Side-chain replacements in a minibinder against a calcineurin-like phosphoesterase

The site on this target, a calcineurin-like phosphoesterase domain-containing protein from Chloroflexota, posed a problem of mixed chemistry. Its loops set aromatic and aliphatic side chains beside charged ones, so a binder had to cover greasy surface without stranding polar groups away from water.

Target sequence: MRILVISDVHANYEALEAVLADAGAVDAAWCLGDIVGYGPDPNLCVDTVRALPNLTCLLGNHDVAMLGRMPLSAFNGEARRSLDMQSRVMSADNVDFLRSLPENAQTRGEATLAHGSPRDPIWEYMLNTLAARLNFDHFETPFCFVGHTHLQGLFQFNEEKNRVTMETPRAGVALHMKPRAIFNPGSVGQPRDRDPRAAYAIFDPEARTWEPRRVGYDIPAVQKRIRALGLPEKHALRIGEGW

Starting 72-residue minibinder: VDIEAVKKRLEKYFSDRGKTVTSFIELDSPNPLVVHYTDGGEPRVANGFIYPDPDQPEDDFTLMIIDSNDFI

In silico complex, binder last:
């Protein structure tokens, strides 16, 4: 069984399309949130995600802000400006789809899914072993999948030593998943690890394998559209460099 | 965790770097504490994430500061 795991799509349709083409046929899709924010194509990305097979989809902080459920003053000026501009073009149907999605952590088989973390699903960045160690107390499943940092990652719990280790798994290499662990597929639309290629993962629940992947896409076309729409220039620069 | 102690440590962190905290926003979650500050008159935003840490000598917490105007 092949499950597509994506996160932080951020209205980058060309990146999302490239991910789907690279993944090929999948049995289910799990989207960890942040479909909107930053990029130029929020409706295309929502349309595409909602059409994925056997979808599980969460809200991220940009999606929650799009729904008016938190103050835009919690975001920096560039992020706030893109959310404001996107809200003016979102179709009512796609807003209704986002409104139907959960903010809280969700359990699917052996995995707990959250945008930020099971401890704080909307805002917490799982960036270090301290944050990860605390979160191992907030889910019961063998595995947990998180996004939000835009960084591919693996946090491995050593229960005997009560310690967490952190690493970046090698893209294109399927690894055997050892309980208990937290995985991050990275960002489809706005990688932050200095690799501008779209990031995602393939999860096989029967084999217990996690395969992080990177795929190139037409970055110049997305940058051109960001600039043409008058979105912040920083958003165009970031996707070109992967920062 | 004493939120006033968190705010004092954040104010010192930014002040030590020549930046001025203008306000805090407490979200409905225990994290983050949203920090509005100015840098040379320019409005900026950062997020302070609070982690319980009994080994800290003064205030039993560690802060992780994500400055959304700088690269992570």
């Amino acid at each position: 069984m092949r499950i597509l795991v994506i996160s932080d799509v951020h209205a980058n349709y060309e990146a999302l399309e490239a991910v789907l083409a690279d993944a090929g046929a999948v049995d289910a899709a799990w989207c960890l949130g942040d479909i909107v924010g930053y990029g130029p194509d929020p409706n295309l990305c929502v349309d595409t995600v909602r059409a994925l097979p056997n979808l599980t989809c969460l809200l991220g902080n940009h999606d929650v802000a799009m729904l008016g459920r938190m103050p835009l003053s919690a975001f920096n000026g560039e992020a706030r400006r893109s959310l404001d501009m996107q809200s003016r073009v979102m179709s009512a149907d796609n807003v209704d789809f986002l409104r139907s999605l959960p903010e809280n952590a969700q359990t699917r088989g052996e995995a707990t899914l959250a945008h930020g973390s099971p401890r704080d699903p909307i805002w917490e960045y799982m960036l270090n072993t301290l944050a990860a160690r605390l979160n191992f107390d907030h889910f019961e499943t063998p595995f947990c999948f998180v996004g939000h940092t835009h960084l591919q990652g693996l946090f491995q719990f050593n229960e005997e030593k009560n310690r967490v280790t952190m690493e970046t798994p090698r893209a294109g290499v399927a690894l055997h998943m050892k309980p208990r662990a937290i995985f991050n597929p990275g960002s489809v639309g706005q990688p932050r690890d200095r690799d501008p290629r779209a990031a995602y993962a393939i999860f096989d629940p029967e084999a217990r394998t996690w395969e992080p992947r990177r795929v190139g896409y037409d970055i110049p076309a997305v940058q051109k559209r960001i600039r043409a729409l008058g979105l912040p220039e920083k958003h165009a620069l970031r996707i070109g460099e992967g920062w | 965790v004493d939120i006033e102690a968190v705010k004092k440590r954040l104010e010192k962190y930014f002040s030590d770097r020549g930046k001025t905290v203008t306000s805090f926003i407490e979200l409905d979650s225990p994290n983050p504490l949203v920090v509005h500050y100015t840098d040379g008159g320019e409005p900026r935003v950062a997020n302070g994430f609070i982690y319980p840490d009994p080994d800290q000598p003064e205030d039993d917490f560690t802060l992780m500061i994500i400055d959304s105007n700088d690269f992570i």

All structures, and the effect of each sequence change, were inferred by computational prediction rather than measured.

In the starting model, binder I25, V34, H36 and V45 lay along target residues S73 to N76. Binder L27, P32 and F49 gathered around target W123, and binder Y51 rested on the target helix bearing L130, A131 and L134. Each variant was compared with the parent sequence, meaning the best design at that point.

1. V34→I/N69→D was predicted to bind better and became the parent sequence. Binder position 34, in the second strand, stayed against target A74. In the binder's C-terminal loop, N69 had only grazed the surface, whereas D69 hydrogen-bonded to target N76 and, through its backbone, to K234. These bonds may have outweighed the nearby negative charge of target E78, although the two replacements were not separated.

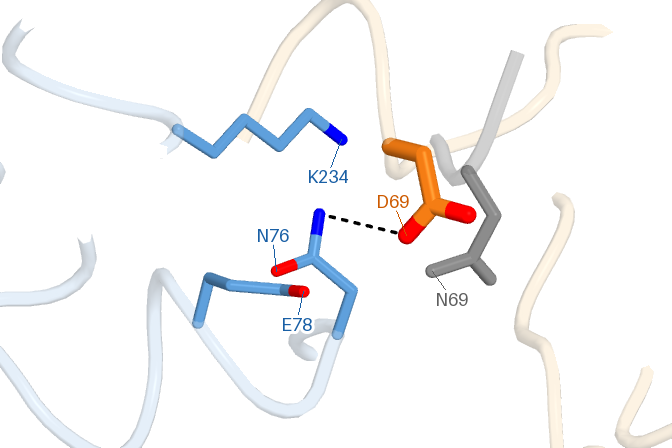
Binder N69→D beside target N76, E78 and K234, with the old side chain gray, the new one orange and target residues blue. Here and below, any dashes link polar atoms that lie close in one sampled model; the text counts only contacts that most of the models share.

2. I34→A/M64→F/I66→L/I72→V was predicted to be harmful and was dropped. Binder A34 still met target A74, and fourth-strand positions 64 and 66 still covered target L127, but the terminal valine rearranged its backbone hydrogen bonds. Binder V45 lost its packing with target N76, as did binder F71 with target R192. No single replacement could be blamed.

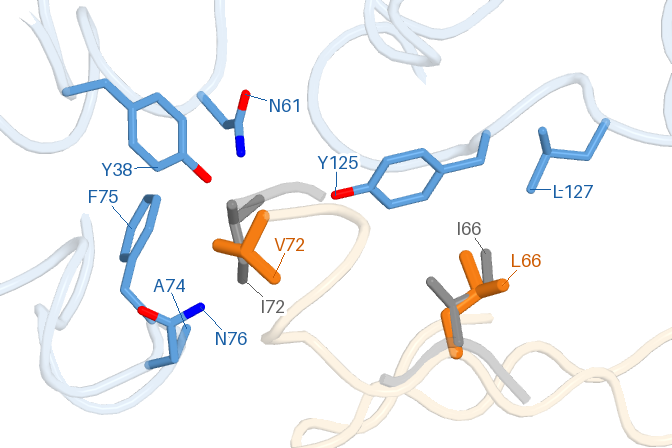
Binder I72→V and I66→L with target Y38, F75, N76, Y125 and L127.

3. L27→I was predicted to be harmless but no improvement, so the parent sequence stood. Either isomer in this binder loop lay against target W123, and binder I34 now reached that ring too. The indole apparently tolerated either branching pattern.

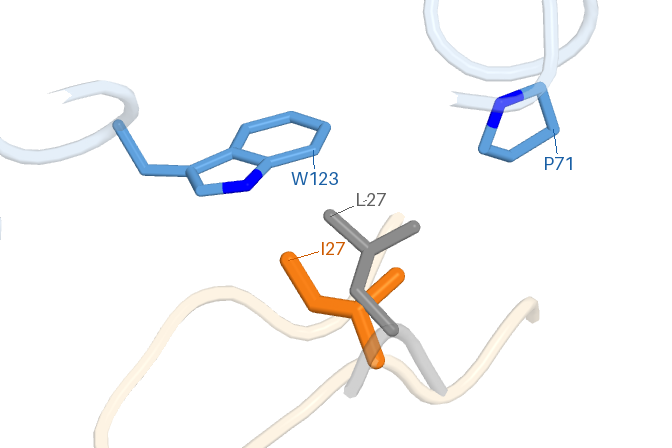
Binder L27→I near target P71 and W123.

4. With N31→Y, the design was predicted to bind worse, and the replacement was set aside. The loop asparagine had skimmed target R119 and D120, while tyrosine settled against both. Farther away, binder D69 gained a salt bridge to target K234 and binder F71 lost its packing against target R192. These mixed changes did not clearly explain the decline.

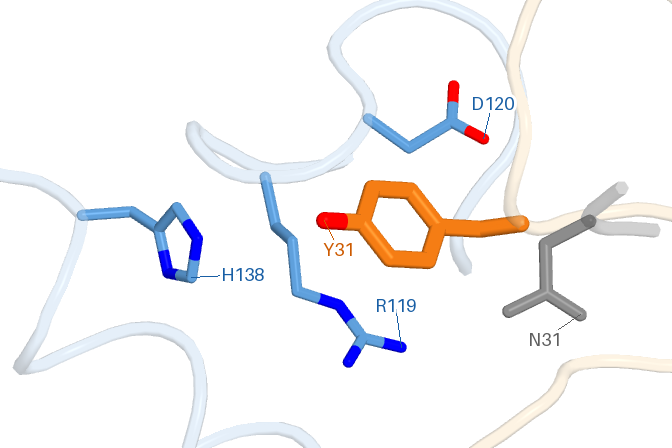
Binder N31→Y alongside target R119, D120 and H138.

5. T62→S left predicted binding about the same and was not retained. Neither side chain at this fourth-strand position of the binder made a lasting contact with the target, so the missing methyl group probably mattered little.

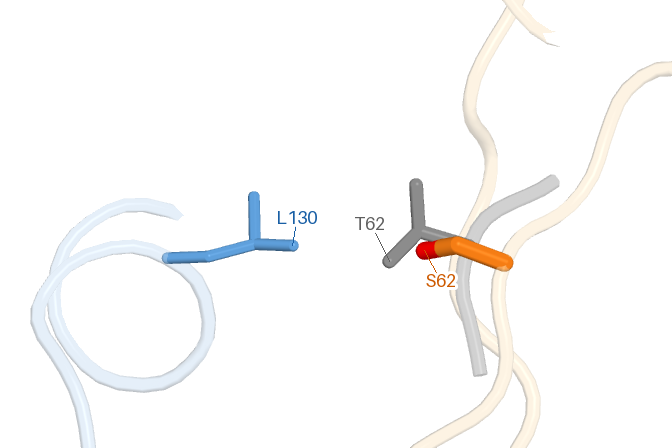
Binder T62→S shown with target L130.

6. The combination L27→M/I34→M/F71→Y was predicted to be harmful and went no further. Binder position 27 let go of target W123, while position 34 moved from target A74 to that tryptophan. In the binder's tail, Y71 reached target L127 but gave up T149 and the backbone hydrogen bond to R192. Flexible methionines may have fitted less snugly than branched residues, though the tyrosine could also have contributed.

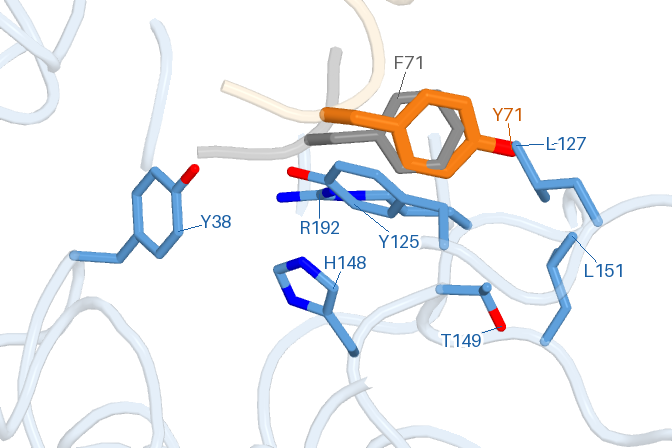
Binder F71→Y among target Y125, L127, T149 and R192.

7. N47→M was predicted to be neutral, leaving the parent sequence unchanged. The binder's third-strand asparagine had made only glancing contacts, whereas methionine leaned on target W123. Binder R44 also gained a salt bridge to target E78 but approached the positive target K234, so gains and costs may have cancelled.

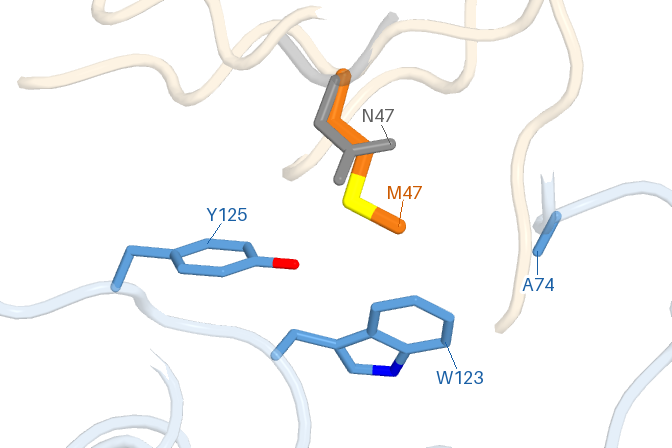
Binder N47→M near target A74, W123 and Y125.

8. S29→M/V45→E was predicted to bind far worse and was discarded. In the parent sequence, loop residue S29 brushed target D120 and third-strand V45 sat against target N76. The variant could not be placed reliably, so its contacts were unknown. Forcing a carboxylate into valine's packing site was a plausible but unproven cause.

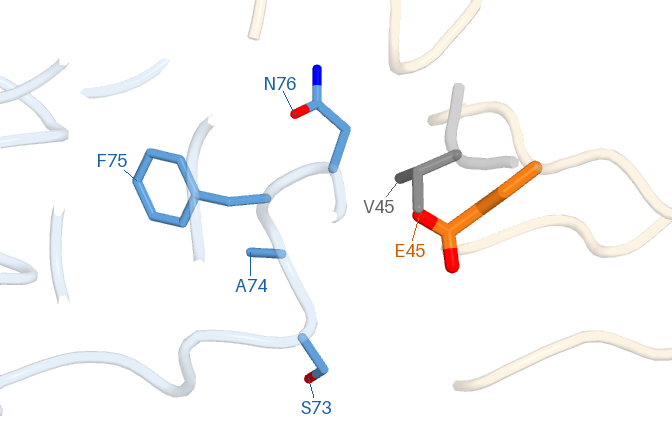
The site of binder V45→E, with target S73, A74, F75 and N76.

9. P32→W/V45→L/I66→F/D69→S was predicted to be very harmful and was rejected. It enlarged three binder strand residues that had rested on target W123, N76 and the Y125/L127 pair, respectively, and removed the aspartate bonded to target N76. No dependable binding arrangement emerged. Crowding was possible, but there were no new contacts from which to judge.

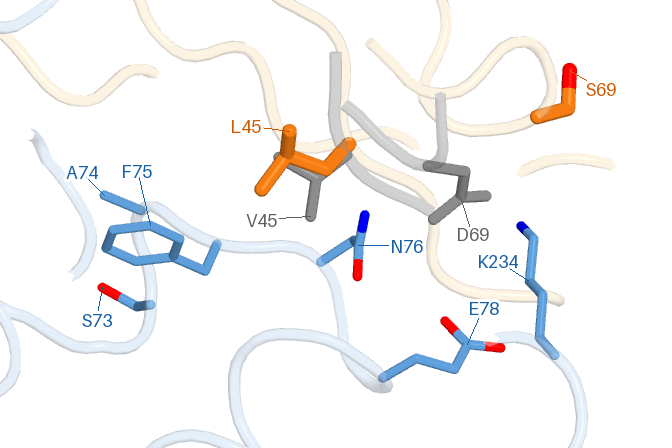
The sites of binder V45→L and D69→S, with target F75, N76, E78 and K234.

10. For I34→V/H36→N, predicted binding was worse, and the parent sequence was kept. Binder V34 still touched target A74. Further along the second strand, H36 had lain against target S73 and hydrogen-bonded to its backbone, whereas the shorter asparagine hardly reached it. That loss offered a likely explanation, though the return to valine might have shared the cost.

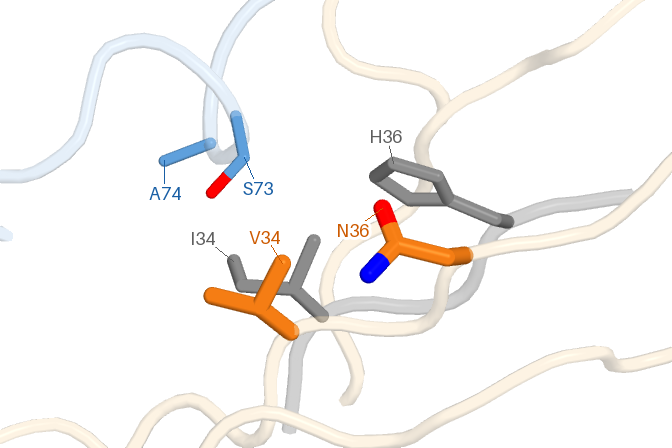
Binder I34→V and H36→N beside target S73 and A74.

11. F49→Q was predicted to be helpful and was carried forward. The binder's third-strand phenylalanine had covered target W123, E124 and Y125. Glutamine kept the latter two and added a hydrogen bond to the Y125 backbone. Binder P30 and N31 also engaged target D120, although binder P32 left target W123 and binder Y51 lost its bond to target E124. An amide probably suited this spot because it could satisfy an exposed backbone group, which a phenyl ring could not.

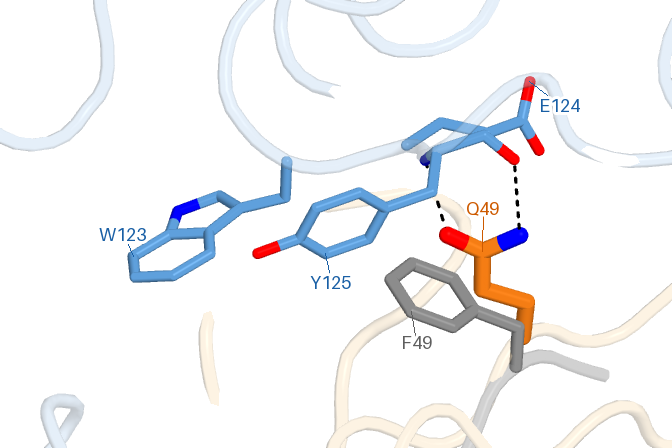
Binder F49→Q with target W123, E124 and Y125.

12. The pair I34→M/I66→E was predicted to bind much worse and was abandoned. Binder M34 preserved the contacts with target A74 and W123. On the fourth strand, I66 had spanned target Y125 and L127, but glutamate held only Y125, and binder F71 lost a backbone bond to target R238. Charge on a hydrophobic patch seemed the likelier culprit, though it was not tested alone.

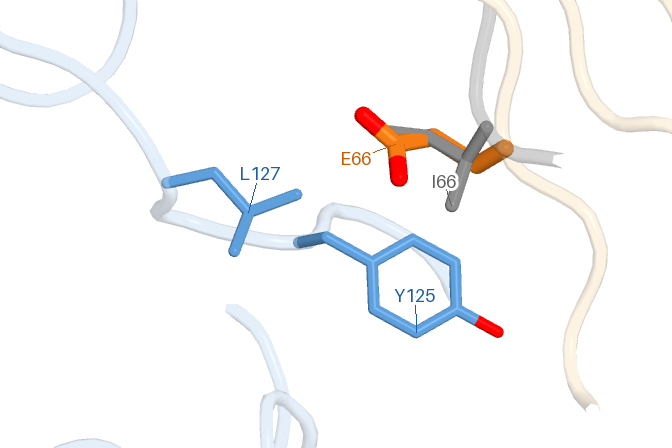
Binder I66→E next to target Y125 and L127.

13. S29→T/N31→Y/P32→N was predicted to bind better, and all three entered the parent sequence. Binder T29 kept its loop's hydrogen bond to target D120 and added packing. Y31 traded hydrogen bonds with target R119, D120 and E124 for packing against R119. At the start of the second strand, N32 bonded to target D120, where proline had made no steady contact. Since N31→Y alone had been unfavorable, its effect apparently depended on its neighbors or on binder Q49, or was simply outweighed here.

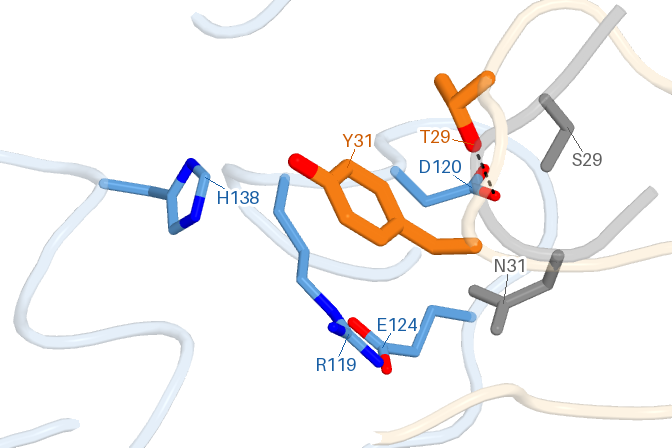
Binder N31→Y and S29→T with target R119, D120, E124 and H138.

14. I25→V/L27→F/F71→Q made little predicted difference and was not adopted. Binder V25, in the first strand, withdrew from target A74, and F27 kept target W123 but lost M70. Binder Q71 left the patch around target Y125 and L127 to hydrogen-bond with the backbone of target A74 and N76. The new polar contacts may have compensated for lost packing.

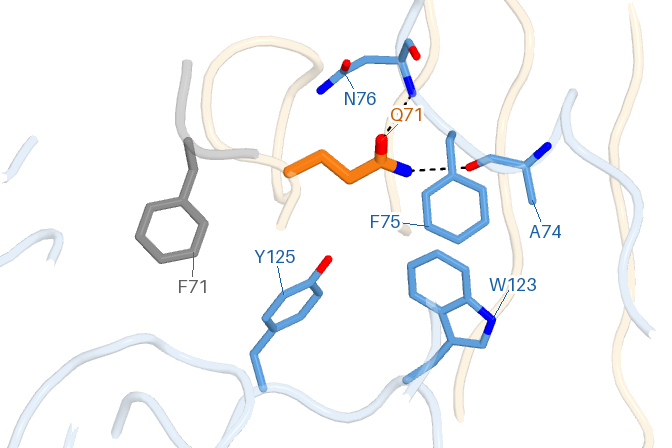
Binder F71→Q, with the old binder laid onto the new pose, near target A74, F75, N76 and Y125.

15. F71→W was predicted to be harmless, without a gain that would displace the parent sequence. The larger ring in the binder's tail kept target L127, T149 and the backbone bond to R238, while exchanging Y125 and R192 for L151. This part of the target seemed to accept either aromatic residue.

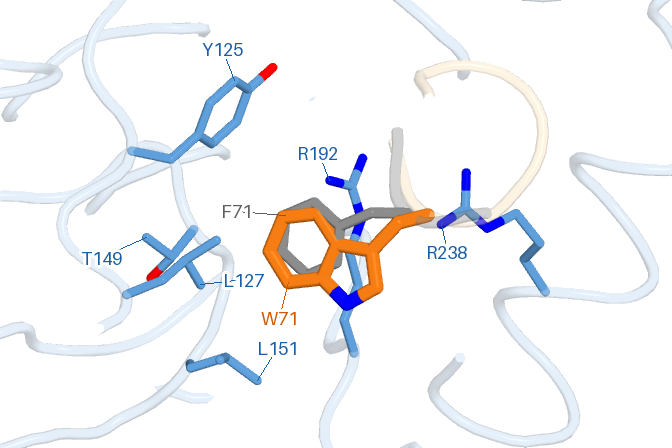
Binder F71→W among target Y125, L127, T149, L151, R192 and R238.

16. D28→K/P52→K/D70→E/F71→W was predicted to be helpful and gave the next parent sequence. Binder loop residue D28 had sat near the similarly charged target E103, and lysine turned that repulsion into a salt bridge. Binder position 52 still only skirted target L134, position 70 made no stable contact, and W71 lay against target Y125, L127 and T149. With tryptophan neutral on its own, the charge reversal was the most plausible source of the gain, although it was not isolated.

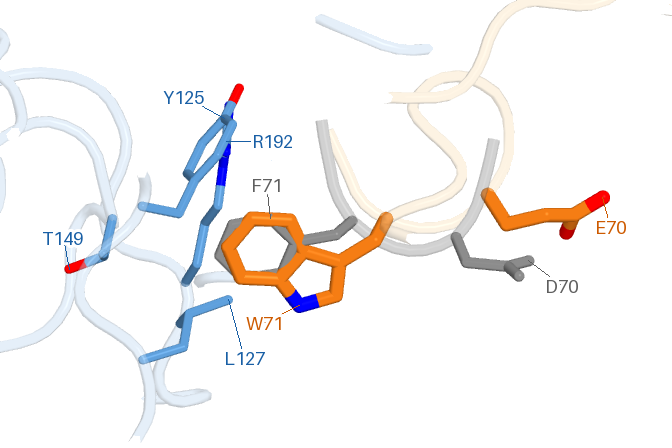
Binder F71→W and D70→E with target Y125, L127, T149 and R192.

17. With I25→K/Y31→F/M64→Y/D69→R, the design was predicted to bind far worse, and none of the four was kept. Binder K25 shifted from target A74 to P71, F31 kept target R119 but lost D120, and Y64 stayed on target L127. Binder R69 lost the backbone bond to target K234, and its neighbors S68 and W71 lost theirs to target N76 and R238. A loosened tail may have accounted for much of the decline.

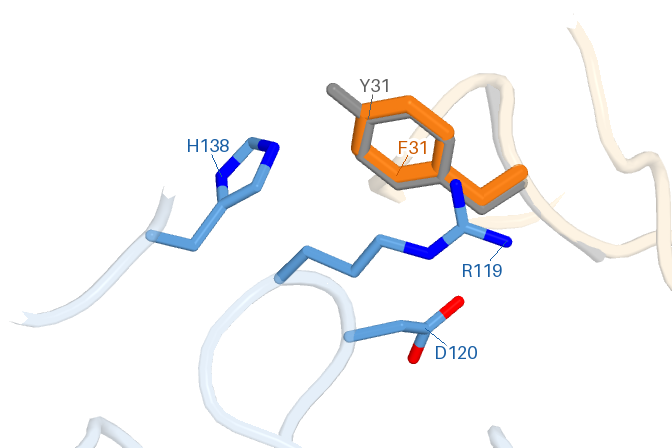
Binder Y31→F beside target R119, D120 and H138.

18. I34→N was predicted to be very harmful, so isoleucine remained. From the binder's second strand it had bridged target A74 and W123, both of which asparagine scarcely reached. Binder I25 and L27 also slipped from target A74 and M70, respectively. This single replacement suggested that a nonpolar side chain here held the surrounding hydrophobic cluster together.

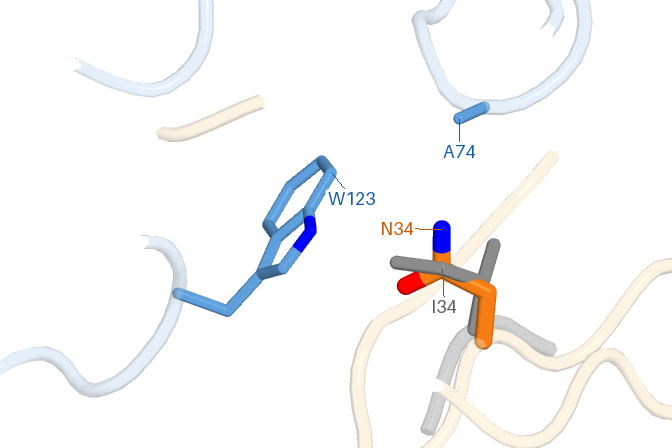
Binder I34→N with target A74 and W123.

The best design was variant 16, which was predicted to bind far better than the start and had a confidently modelled interface. It carried D28→K/S29→T/N31→Y/P32→N/V34→I/F49→Q/P52→K/N69→D/D70→E/F71→W.

Final sequence: VDIEAVKKRLEKYFSDRGKTVTSFIELKTPYNLIVHYTDGGEPRVANGQIYKDPDQPEDDFTLMIIDSDEWI

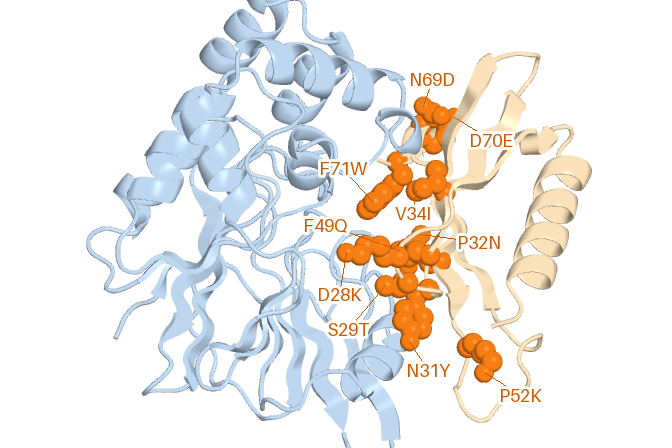
The whole final complex, with the target pale blue, the binder pale orange and side chains that differ from the start as orange spheres.

Taken together, the predictions favored a binder that covered two hydrophobic patches with moderately sized nonpolar side chains. Binder I34, supported by I25 and L27, served target A74 and W123, while binder M64 and I66 served the Y125/L127 patch. Binder position 71 accepted phenylalanine or tryptophan there, and even glutamine in one rearranged combination.

Around those patches, the predictions favored matched polar groups. The clearest case was binder Q49, bonded to the backbone of target Y125. Evidence from combined replacements supported binder H36 at target S73, binder K28 opposite target E103, the binder's T29/Y31/N32 set around target R119, D120 and W123, and binder D69 in a tail held by backbone hydrogen bonds.

The predictions argued most directly against a small polar residue at binder position 34. Variants with glutamate at binder position 45 or 66, arginine at 69, or several enlarged strand residues also fared very poorly, though each carried other changes. An extra contact or salt bridge was often not enough, and the favored designs added polar partners while keeping both hydrophobic patches covered.